The target was a DUF4252 domain-containing protein from Winogradskyella sediminis, and the sequence used may represent a single domain of it. The site, addressed here with a nanobody (VHH), was a surface where helices lie beside strands and a loop. Every structure and every verdict on binding below came from computation, and none from experiment.

Target sequence: MIQSIKKSIVVLLLVTAFTSCNQGPTLQTYYVDNELKPGFASFDVPTSFINVEKVDLTEEQEEAYNSVDKLNVLTFMTEDTNAEEYKLELAKVNTILKDSKYEELIRGGNPKDGKFVVKFLGDLDNVDELILFGHAKNRGFIIARVLGDDMNANKLISLSSVLEKADFDENQLNGLTDFFK

Starting nanobody: QVQLVESGGGLVQAGGSLRLSCAVSGRPVVIFAMGWFRQAPGKEREFVATINNLRVKDLYADSVKGRFTISRDTAKNMVFLQMNSLKIEDTALYYCAVQTKYSSDDGTDPNDYNYWGQGTQVTVSS

This is the structural model for those sequences.
């Protein structure tokens, strides 16, 4: 009996390892693999750091705000010595985002000032993750994964006007704000 | 497919009011903006008002500011145009439109809108 359980556990572990090996990279795995490497910085930004008490929210905006738990952010900052690493890492992120499961909502910017894209995982009415990706040659890149429950794409995009008026806890966001300077 | 149906047009005396409605139906899409445009006989289609999901503030053509109000019911995918103090110059075929592809423009360009209704006639008499 004990010997049969040990064999079953080994077989189960082998099966899970094979299924993991068959999965392509995701933004989640990219984050975990890189968050401690030189040039990278990671941030968990709970929605409590984004104060909306002074903002008159529509019902749609209130539902969207309450559906978000946090932003999971990864930055890569360029310096004089890491230009080649920047190119390689940017190419990896672009390759990940080419997977058809990352559906595009918004694309903009220009090569001089920087480019951005907004994508999502899941369905329009049941968003698993909203992805904010921006990059500029003289700055680096930023990936933000918007995480929560019962998220809806139309409701989430309505939050952009709320964020213009929101009160941010800058003491908790100081490291992140260095990227935008 | 995505379909837009306008209603609420008609004949009204100058100084009167009308409320236009537009219902959006069909497959689910992300809507970045909803707008009203109008076309008078012999003229090009012109911008009237837009409500944008990404902006704080609605936009209006100068000729209608203070008289027209755009609003929406996002749960029902509807947009409305309340038209007050109507003038003879407001006589036109009024179109509802939605933008389902992102644009950095302000939503006043009809070329930014992907889906259009058939229009509803507004006629203002003296």
């Amino acid at each position: 009996m004990i010997q049969s359980i040990k064999k079953s556990i080994v077989v189960l572990l082998l099966v899970t390892a094979f299924t993991s090996c068959n999965q392509g990279p995701t933004l989640q795995t990219y984050y975990v693999d890189n968050e401690l490497k030189p040039g990278f910085a990671s941030f968990d930004v709970p929605t409590s750091f984004i104060n909306v008490e002074k903002v008159d929210l529509t019902e749609e905006q209130e539902e969207a705000y309450n559906s978000v738990d946090k932003l999971n952010v990864l930055t890569f900052m360029t310096e004089d010595t890491n230009a080649e690493e920047y190119k390689l890492e940017l190419a990896k992120v672009n390759t990940i985002l080419k997977d058809s499961k990352y559906e595009e909502l918004i694309r903009g910017g220009n090569p001089k000032d920087g480019k951005f894209v907004v994508k999502f995982l899941g369905d329009l009415d049941n968003v698993d993750e909203l992805i904010l990706f921006g990059h500029a040659k003289n700055r680096g890149f930023i990936i933000a994964r918007v995480l929560g429950d019962d998220m809806n794409a139309n409701k989430l995009i309505s939050l952009s006007s709320v964020l213009e008026k929101a009160d941010f806890d800058e003491n908790q966001l100081n490291g992140l704000t260095d990227f935008f300077k | 497919q995505v379909q837009l149906v306008e209603s609420g047009g008609g004949l009204v005396q100058a100084g009167g009011s009308l409320r236009l409605s537009c219902a959006v139906s069909g497959r689910p899409v992300v809507i970045f903006a909803m707008g009203w445009f109008r076309q008078a006989p012999g003229k090009e289609r012109e911008f009237v008002a837009t409500i944008n999901n990404l902006r704080v503030k609605d936009l209006y053509a100068d000729s209608v500011k203070g008289r027209f109000t755009i609003s929406r019911d996002t749960a029902k995918n509807m947009v409305f145009l309340q038209m007050n103090s109507l003038k003879i110059e407001d006589t036109a075929l009024y179109y509802c439109a939605v933008q389902t592809k992102y644009s950095s423009d302000d939503g006043t360009d009809p070329n930014d809108y992907n889906y259009w209704g058939q229009g509803t006639q507004v006629t203002v008499s003296s």

Residues are numbered sequentially along each chain, without an antibody numbering scheme, and all edits were to the nanobody. In the starting model, CDR1 residues V30 and F32 covered target L105, with V30 also reaching L124 and F32 reaching I106 and I157. The backbones of binder V29 and I31 hydrogen-bonded to target N154. CDR2 lay along the target helix from I157 to K165, CDR3 residue Y102 rested on target I106 and R107, and framework T74 met target E60. Each mutant was compared with the parent sequence, meaning the best design up to that point, which at first was the starting nanobody.

F32W/R55W came out far behind in the prediction. Binder F32 had sat among the hydrophobic target residues L105, I106 and I157, while R55 in CDR2 only grazed target S161. The mutant could not be placed reliably on the target. Tryptophan may have been too bulky for the space at 32, though the edit at 55 could also have been responsible.

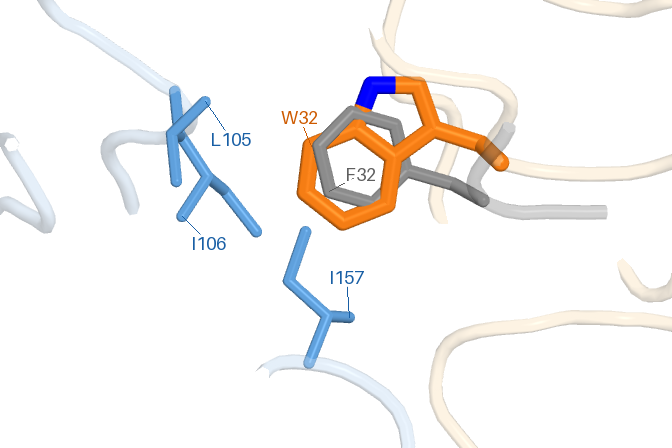
F32W beside target L105, I106 and I157, with the old side chain in gray, the new one in orange and target residues in blue. Throughout, dashed lines are the polar contacts of just the one model drawn; a bond that most other predictions lack is treated as absent in the text.

V30K/Y102W also came out far behind in the prediction, with no dependable model of the complex. Lysine put a charge where binder V30 had touched target L105 and L124, and tryptophan enlarged the ring that had rested on target I106 and R107. Either could plausibly have disturbed the fit.

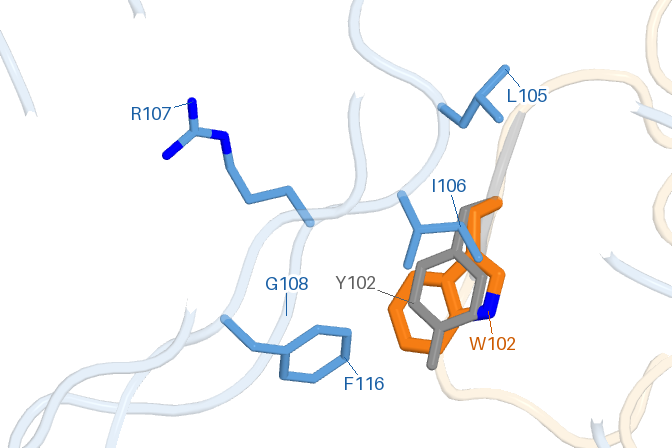
Y102W, overlaid on the parent's pose, with target L105, I106, R107, G108 and F116.

The prediction put V30I/I31L/F32V far behind the parent sequence. All three CDR1 positions stayed hydrophobic, yet the binding mode became uncertain. Valine had less reach than F32 toward target L105, I106 and I157, and the other edits changed side-chain shape next to the backbone bond between binder I31 and target N154. Hydrophobicity alone was apparently not enough in this loop.

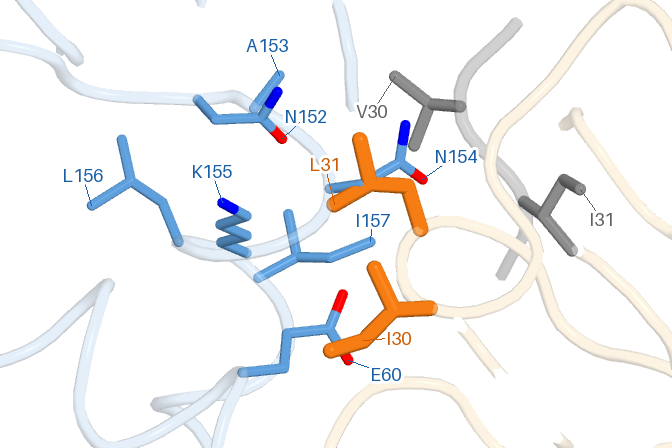
V30I and I31L, overlaid on the parent's pose, with target E60 and N152 through I157.

V30L/F32I/T100S came out ahead in the prediction and became the parent sequence. The longer L30 kept target L105 and exchanged L124 for I157, bridging a strand and the helix. Binder I32 kept only target I106 of the phenylalanine's partners, and P28 gained contact with target D125. Position 100 in CDR3 had no lasting contact before or after. Leucine may have taken over hydrophobic surface vacated by the ring, but the edits were not tested separately.

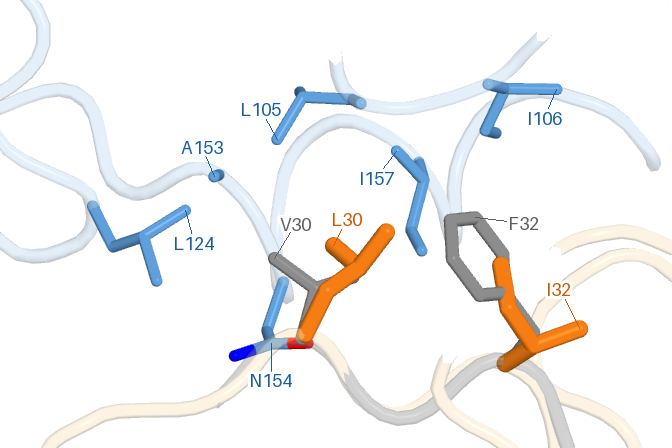
V30L and F32I with target L105, I106, L124, A153, N154 and I157.

With P28K/L30V, the design fell far behind in the prediction and had no trustworthy placement. Binder P28 had lain against target L124 and D125, and L30 against L105 and I157. Valine at 30 had been compatible with a defined complex in the starting nanobody, so losing the rigid proline may have contributed, even though lysine could in principle pair with target D125.

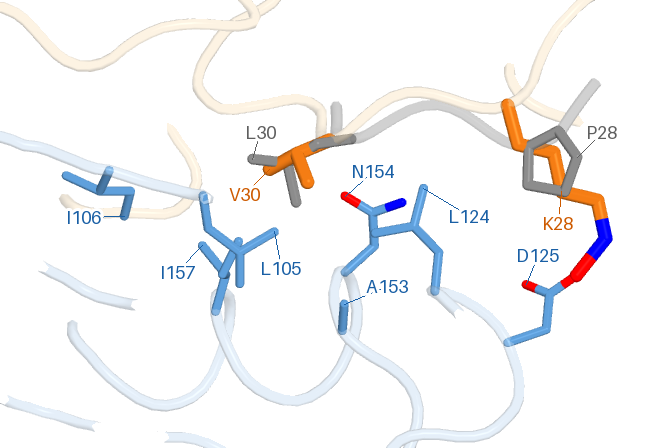
P28K and L30V with target L105, I106, L124, D125, A153, N154 and I157.

L54Y/Y102I came out far behind in the prediction, again without a settled binding mode. In CDR2, L54 had contacted target I106 and I157 while its backbone bonded to S160. Binder Y102 had spread over target I106, G108 and F116. The edits thus changed both of these neighbors of target I106, possibly crowding it on one side and uncovering it on the other.

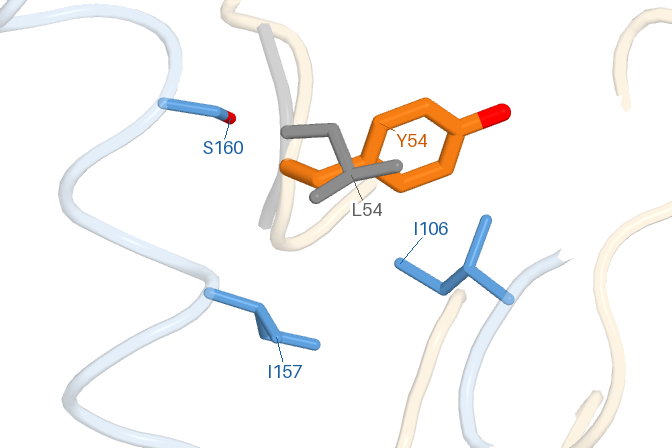
L54Y with target I106, I157 and S160.

V56G/S103T came out ahead in the prediction and was carried forward. Binder V56 had pressed against target S161, which the glycine only brushed, and N53 lost its contact with target I157. Position 103 in CDR3 made no persistent contact as serine or threonine. These losses did not explain the improvement, although glycine may have let CDR2 settle more comfortably along the helix.

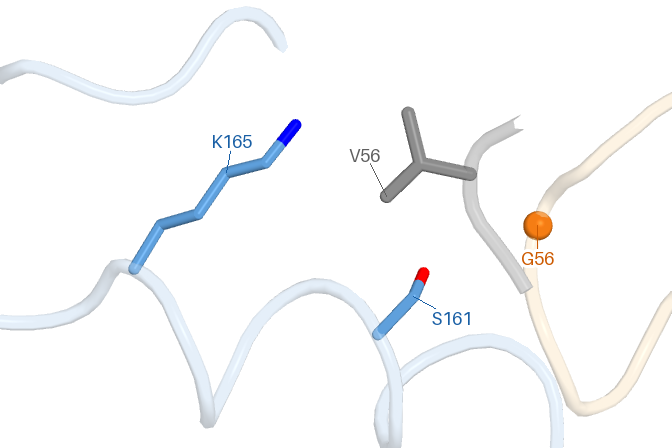
V56G with target S161 and K165.

L30G/L54F/R55K landed far behind the new parent sequence in the prediction, and its position on the target was unresolved. Glycine removed the side chain that had spanned target L105, A153 and I157, and phenylalanine put a ring where binder L54 had met target I106. Both seemed likelier causes than the conservative edit at 55, which had been at the margin of the interface.

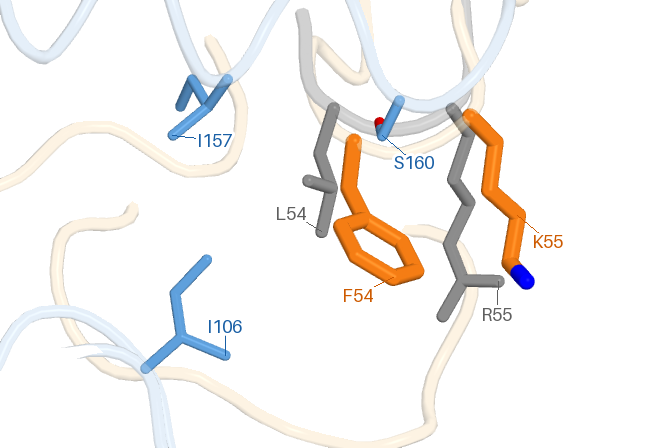
L54F and R55K, overlaid on the parent's pose, with target I106, I157 and S160.

For L30R/I31V, the prediction came out far behind as well, and no reliable complex emerged. Arginine brought a long, charged side chain to the nonpolar patch of target L105, A153 and I157, probably a poor match. Binder I31 had bonded to target N154 through its backbone, so any effect of valine there was harder to judge.

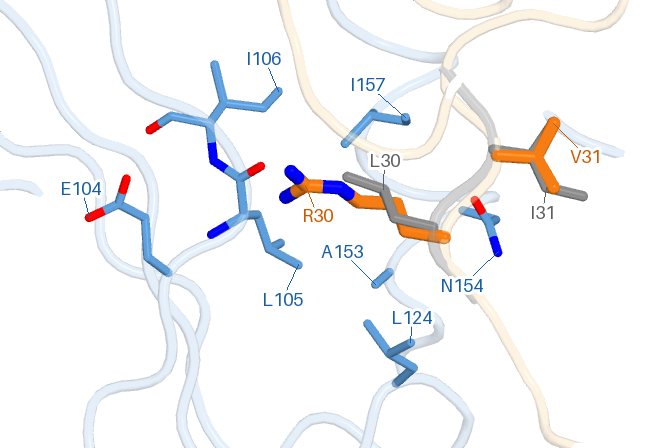
L30R and I31V, overlaid on the parent's pose, with target E104, L105, I106, L124, A153, N154 and I157.

P28S/L30H/I31T came out far behind in the prediction. It made three CDR1 positions more polar, including the proline against target L124 and D125 and the leucine on target L105, A153 and I157. The model gave no firm placement, consistent with this part of the site preferring nonpolar partners.

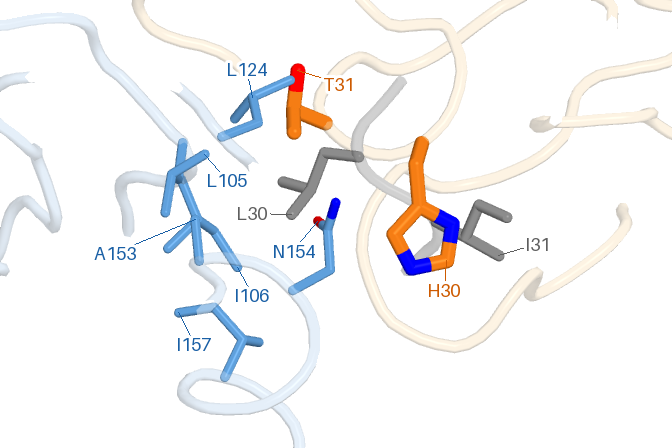
L30H and I31T with target L105, I106, L124, A153, N154 and I157.

The prediction left L30V/I31V/G56K far behind, with the binding mode undetermined. Two CDR1 side chains were shortened, one facing target L105, A153 and I157 and the other at the backbone bond to target N154. Lysine at 56 also added bulk and positive charge near target S161, a helical turn from K165. The contribution of each could not be separated.

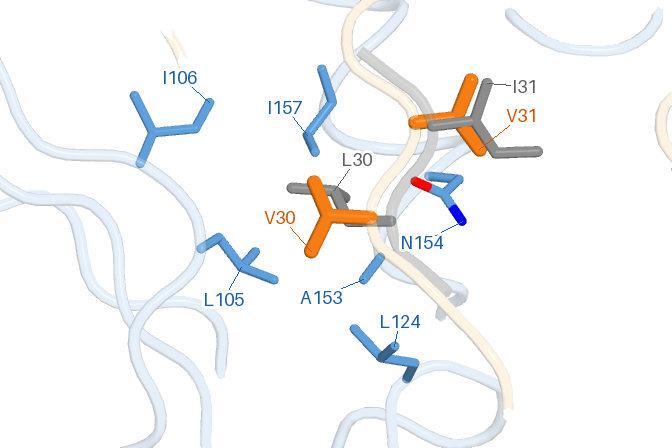
L30V and I31V with target L105, I106, L124, A153, N154 and I157.

L30V/L54A came out behind in the prediction, though less severely. Binder V30 touched target L105 and L124, as in the starting model, and gave up A153 and I157. Binder A54 lost the leucine's contact with target I106 and its backbone bond to S160, only skimming I157, S160 and S161. Binder P28 also left target D125. The shorter side chains appeared to leave the hydrophobic patch less well covered.

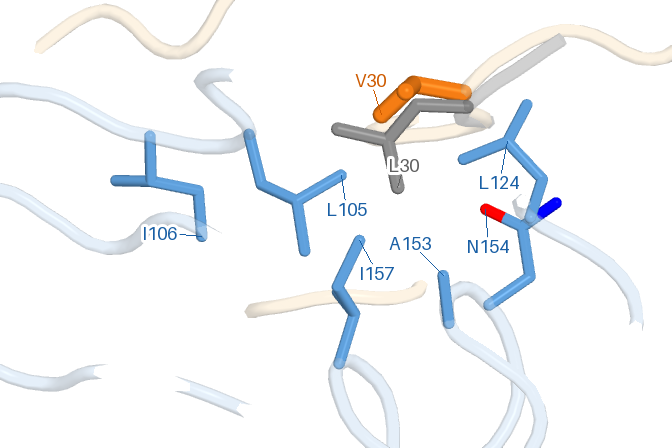
L30V with target L105, I106, L124, A153, N154 and I157.

N53G/G56Y trailed far behind the parent sequence in the prediction. In that parent, CDR2 residue N53 hydrogen-bonded to the backbone of target N154 and lay against S158, whereas glycine made only faint contacts along the helix. Binder Y56 reached target S161 and K165, and framework T74 gained a hydrogen bond to target E60. These additions apparently did not offset the loss of the asparagine, and the tyrosine may itself have been a burden.

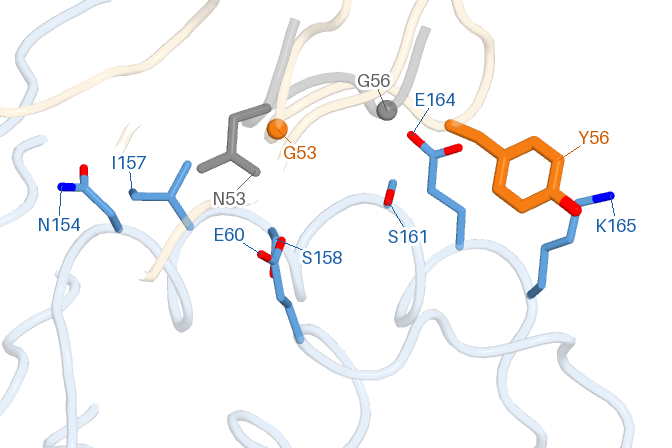
N53G and G56Y with target E60, N154, I157, S158, S161, E164 and K165.

N53Y/R55N likewise came out far behind in the prediction. Tyrosine lost the bond to the target N154 backbone and scarcely met S158. Position 55 stayed in slight contact with target S161, and binder I32 gained contact with target I106. With both a smaller and a larger replacement losing the same bond, the compact amide of N53 looked important, although neither edit was made alone.

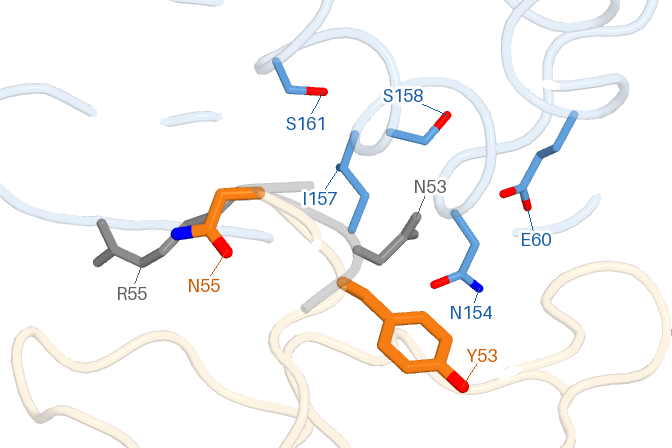
N53Y and R55N with target E60, N154, I157, S158 and S161.

I32F/G56V, which restored two starting residues, came out far behind in the prediction. Binder F32 engaged target I106 and I157, where I32 had only grazed I157, and V56 lightly touched target S161 and K165. Meanwhile, binder L30 shifted from target I157 to L124, and Y102 lost target G108 and F116. The ring may have made its own contacts at the expense of its neighbors' fit.

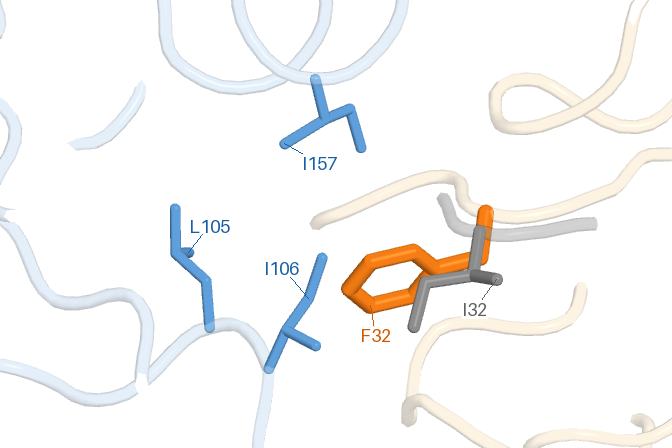
I32F with target L105, I106 and I157.

The prediction placed P28A/I31V/Y102I far behind. Binder A28 kept target L124 but lost D125, and I102 retained only target I106 from the tyrosine's spread across I106, R107, G108 and F116. Binder V31 preserved the backbone bond to target N154 and also rested against that residue, while I32 gained target I106. The reduced coverage at 102 and 28 was the likeliest explanation, since a flat ring can cover more strand surface than a short, branched side chain.

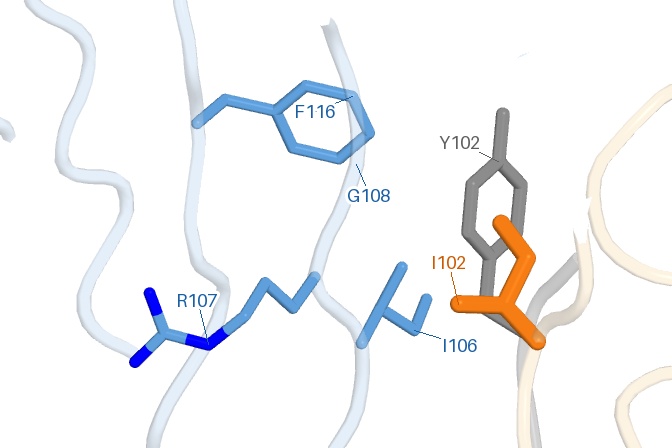
Y102I with target I106, R107, G108 and F116.

V29Y/R55D/G56Q came out behind in the prediction. Binder Y29 kept the backbone bond to target N154, D55 stayed peripheral at target S161, and Q56 made only glancing contacts with target T58, Q61, S158 and S161. Binder I31 gained contact with target N154, I32 met target I106, and L54 formed a backbone-to-backbone bond with target S161. Against these gains, binder Y102 lost target G108, so the contacts gave no clear reason for the decline.

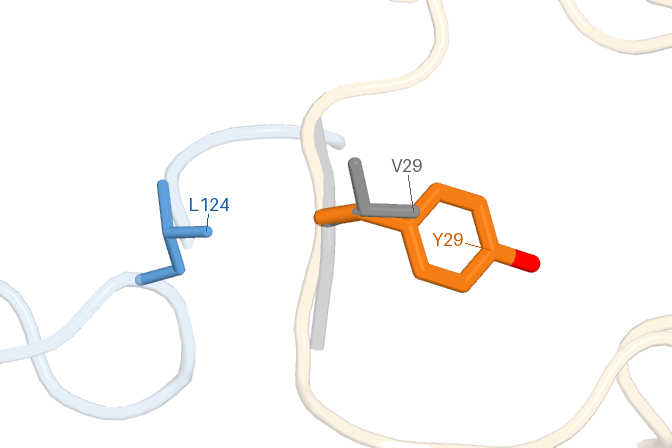
V29Y with target L124.

V29I/R55S came out ahead in the prediction and became the parent sequence. Binder I29 kept the backbone bond to target N154, and S55, like the arginine, only brushed target S161. Elsewhere, binder I32 settled onto target I106 and L54 gained the backbone-to-backbone bond with target S161. The edits may have helped indirectly through loop shape, but both gains had also appeared in V29Y/R55D/G56Q and could not alone explain the result.

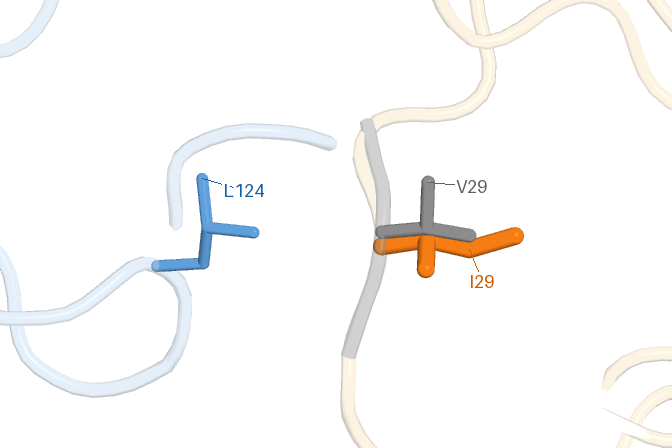
V29I with target L124.

That mutant was the best design overall, carrying V29I/V30L/F32I/R55S/V56G/T100S/S103T relative to the starting nanobody. It came out far ahead of the start in the prediction, and its interface was modelled with confidence.

Final nanobody: QVQLVESGGGLVQAGGSLRLSCAVSGRPILIIAMGWFRQAPGKEREFVATINNLSGKDLYADSVKGRFTISRDTAKNMVFLQMNSLKIEDTALYYCAVQSKYTSDDGTDPNDYNYWGQGTQVTVSS

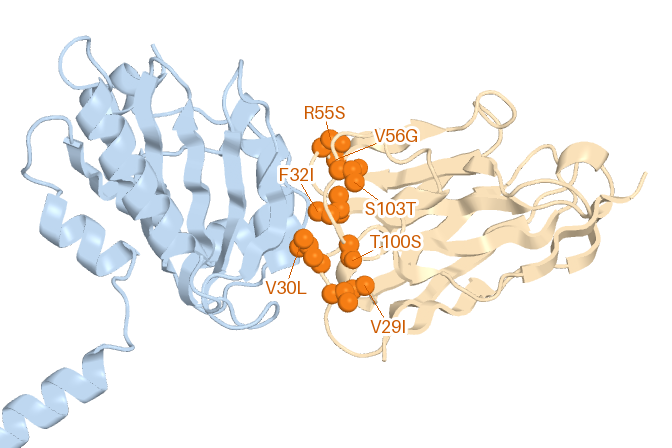
The whole final complex, with the target in pale blue, the binder in pale orange and side chains that differ from the start as orange spheres.

The predictions favored a binder that covered target L105, I106 and I157 with medium-sized aliphatic side chains: leucine at 30, isoleucine at 32 and leucine at 54. Around this core, they favored proline at 28 against target L124 and D125, and tyrosine at 102 across target I106, R107 and F116. The modelled hydrogen bonds ran from the binder backbone at 29 and 31 to target N154, from N53 to the N154 backbone, and from the L54 backbone to target S160 and S161. The best design had isoleucine at 29 and 31 and small residues at 55 and 56, with framework T74 against target E60.

The predictions disfavored mutants with charged, polar or shortened side chains at 30, aromatic rings at 32 or 54, alanine at 54, side chains added back at 56, or replacements of P28, I31, N53 or Y102. Because every mutant combined edits, these preferences remained inferences about predicted binding, and no single edit was shown to be responsible.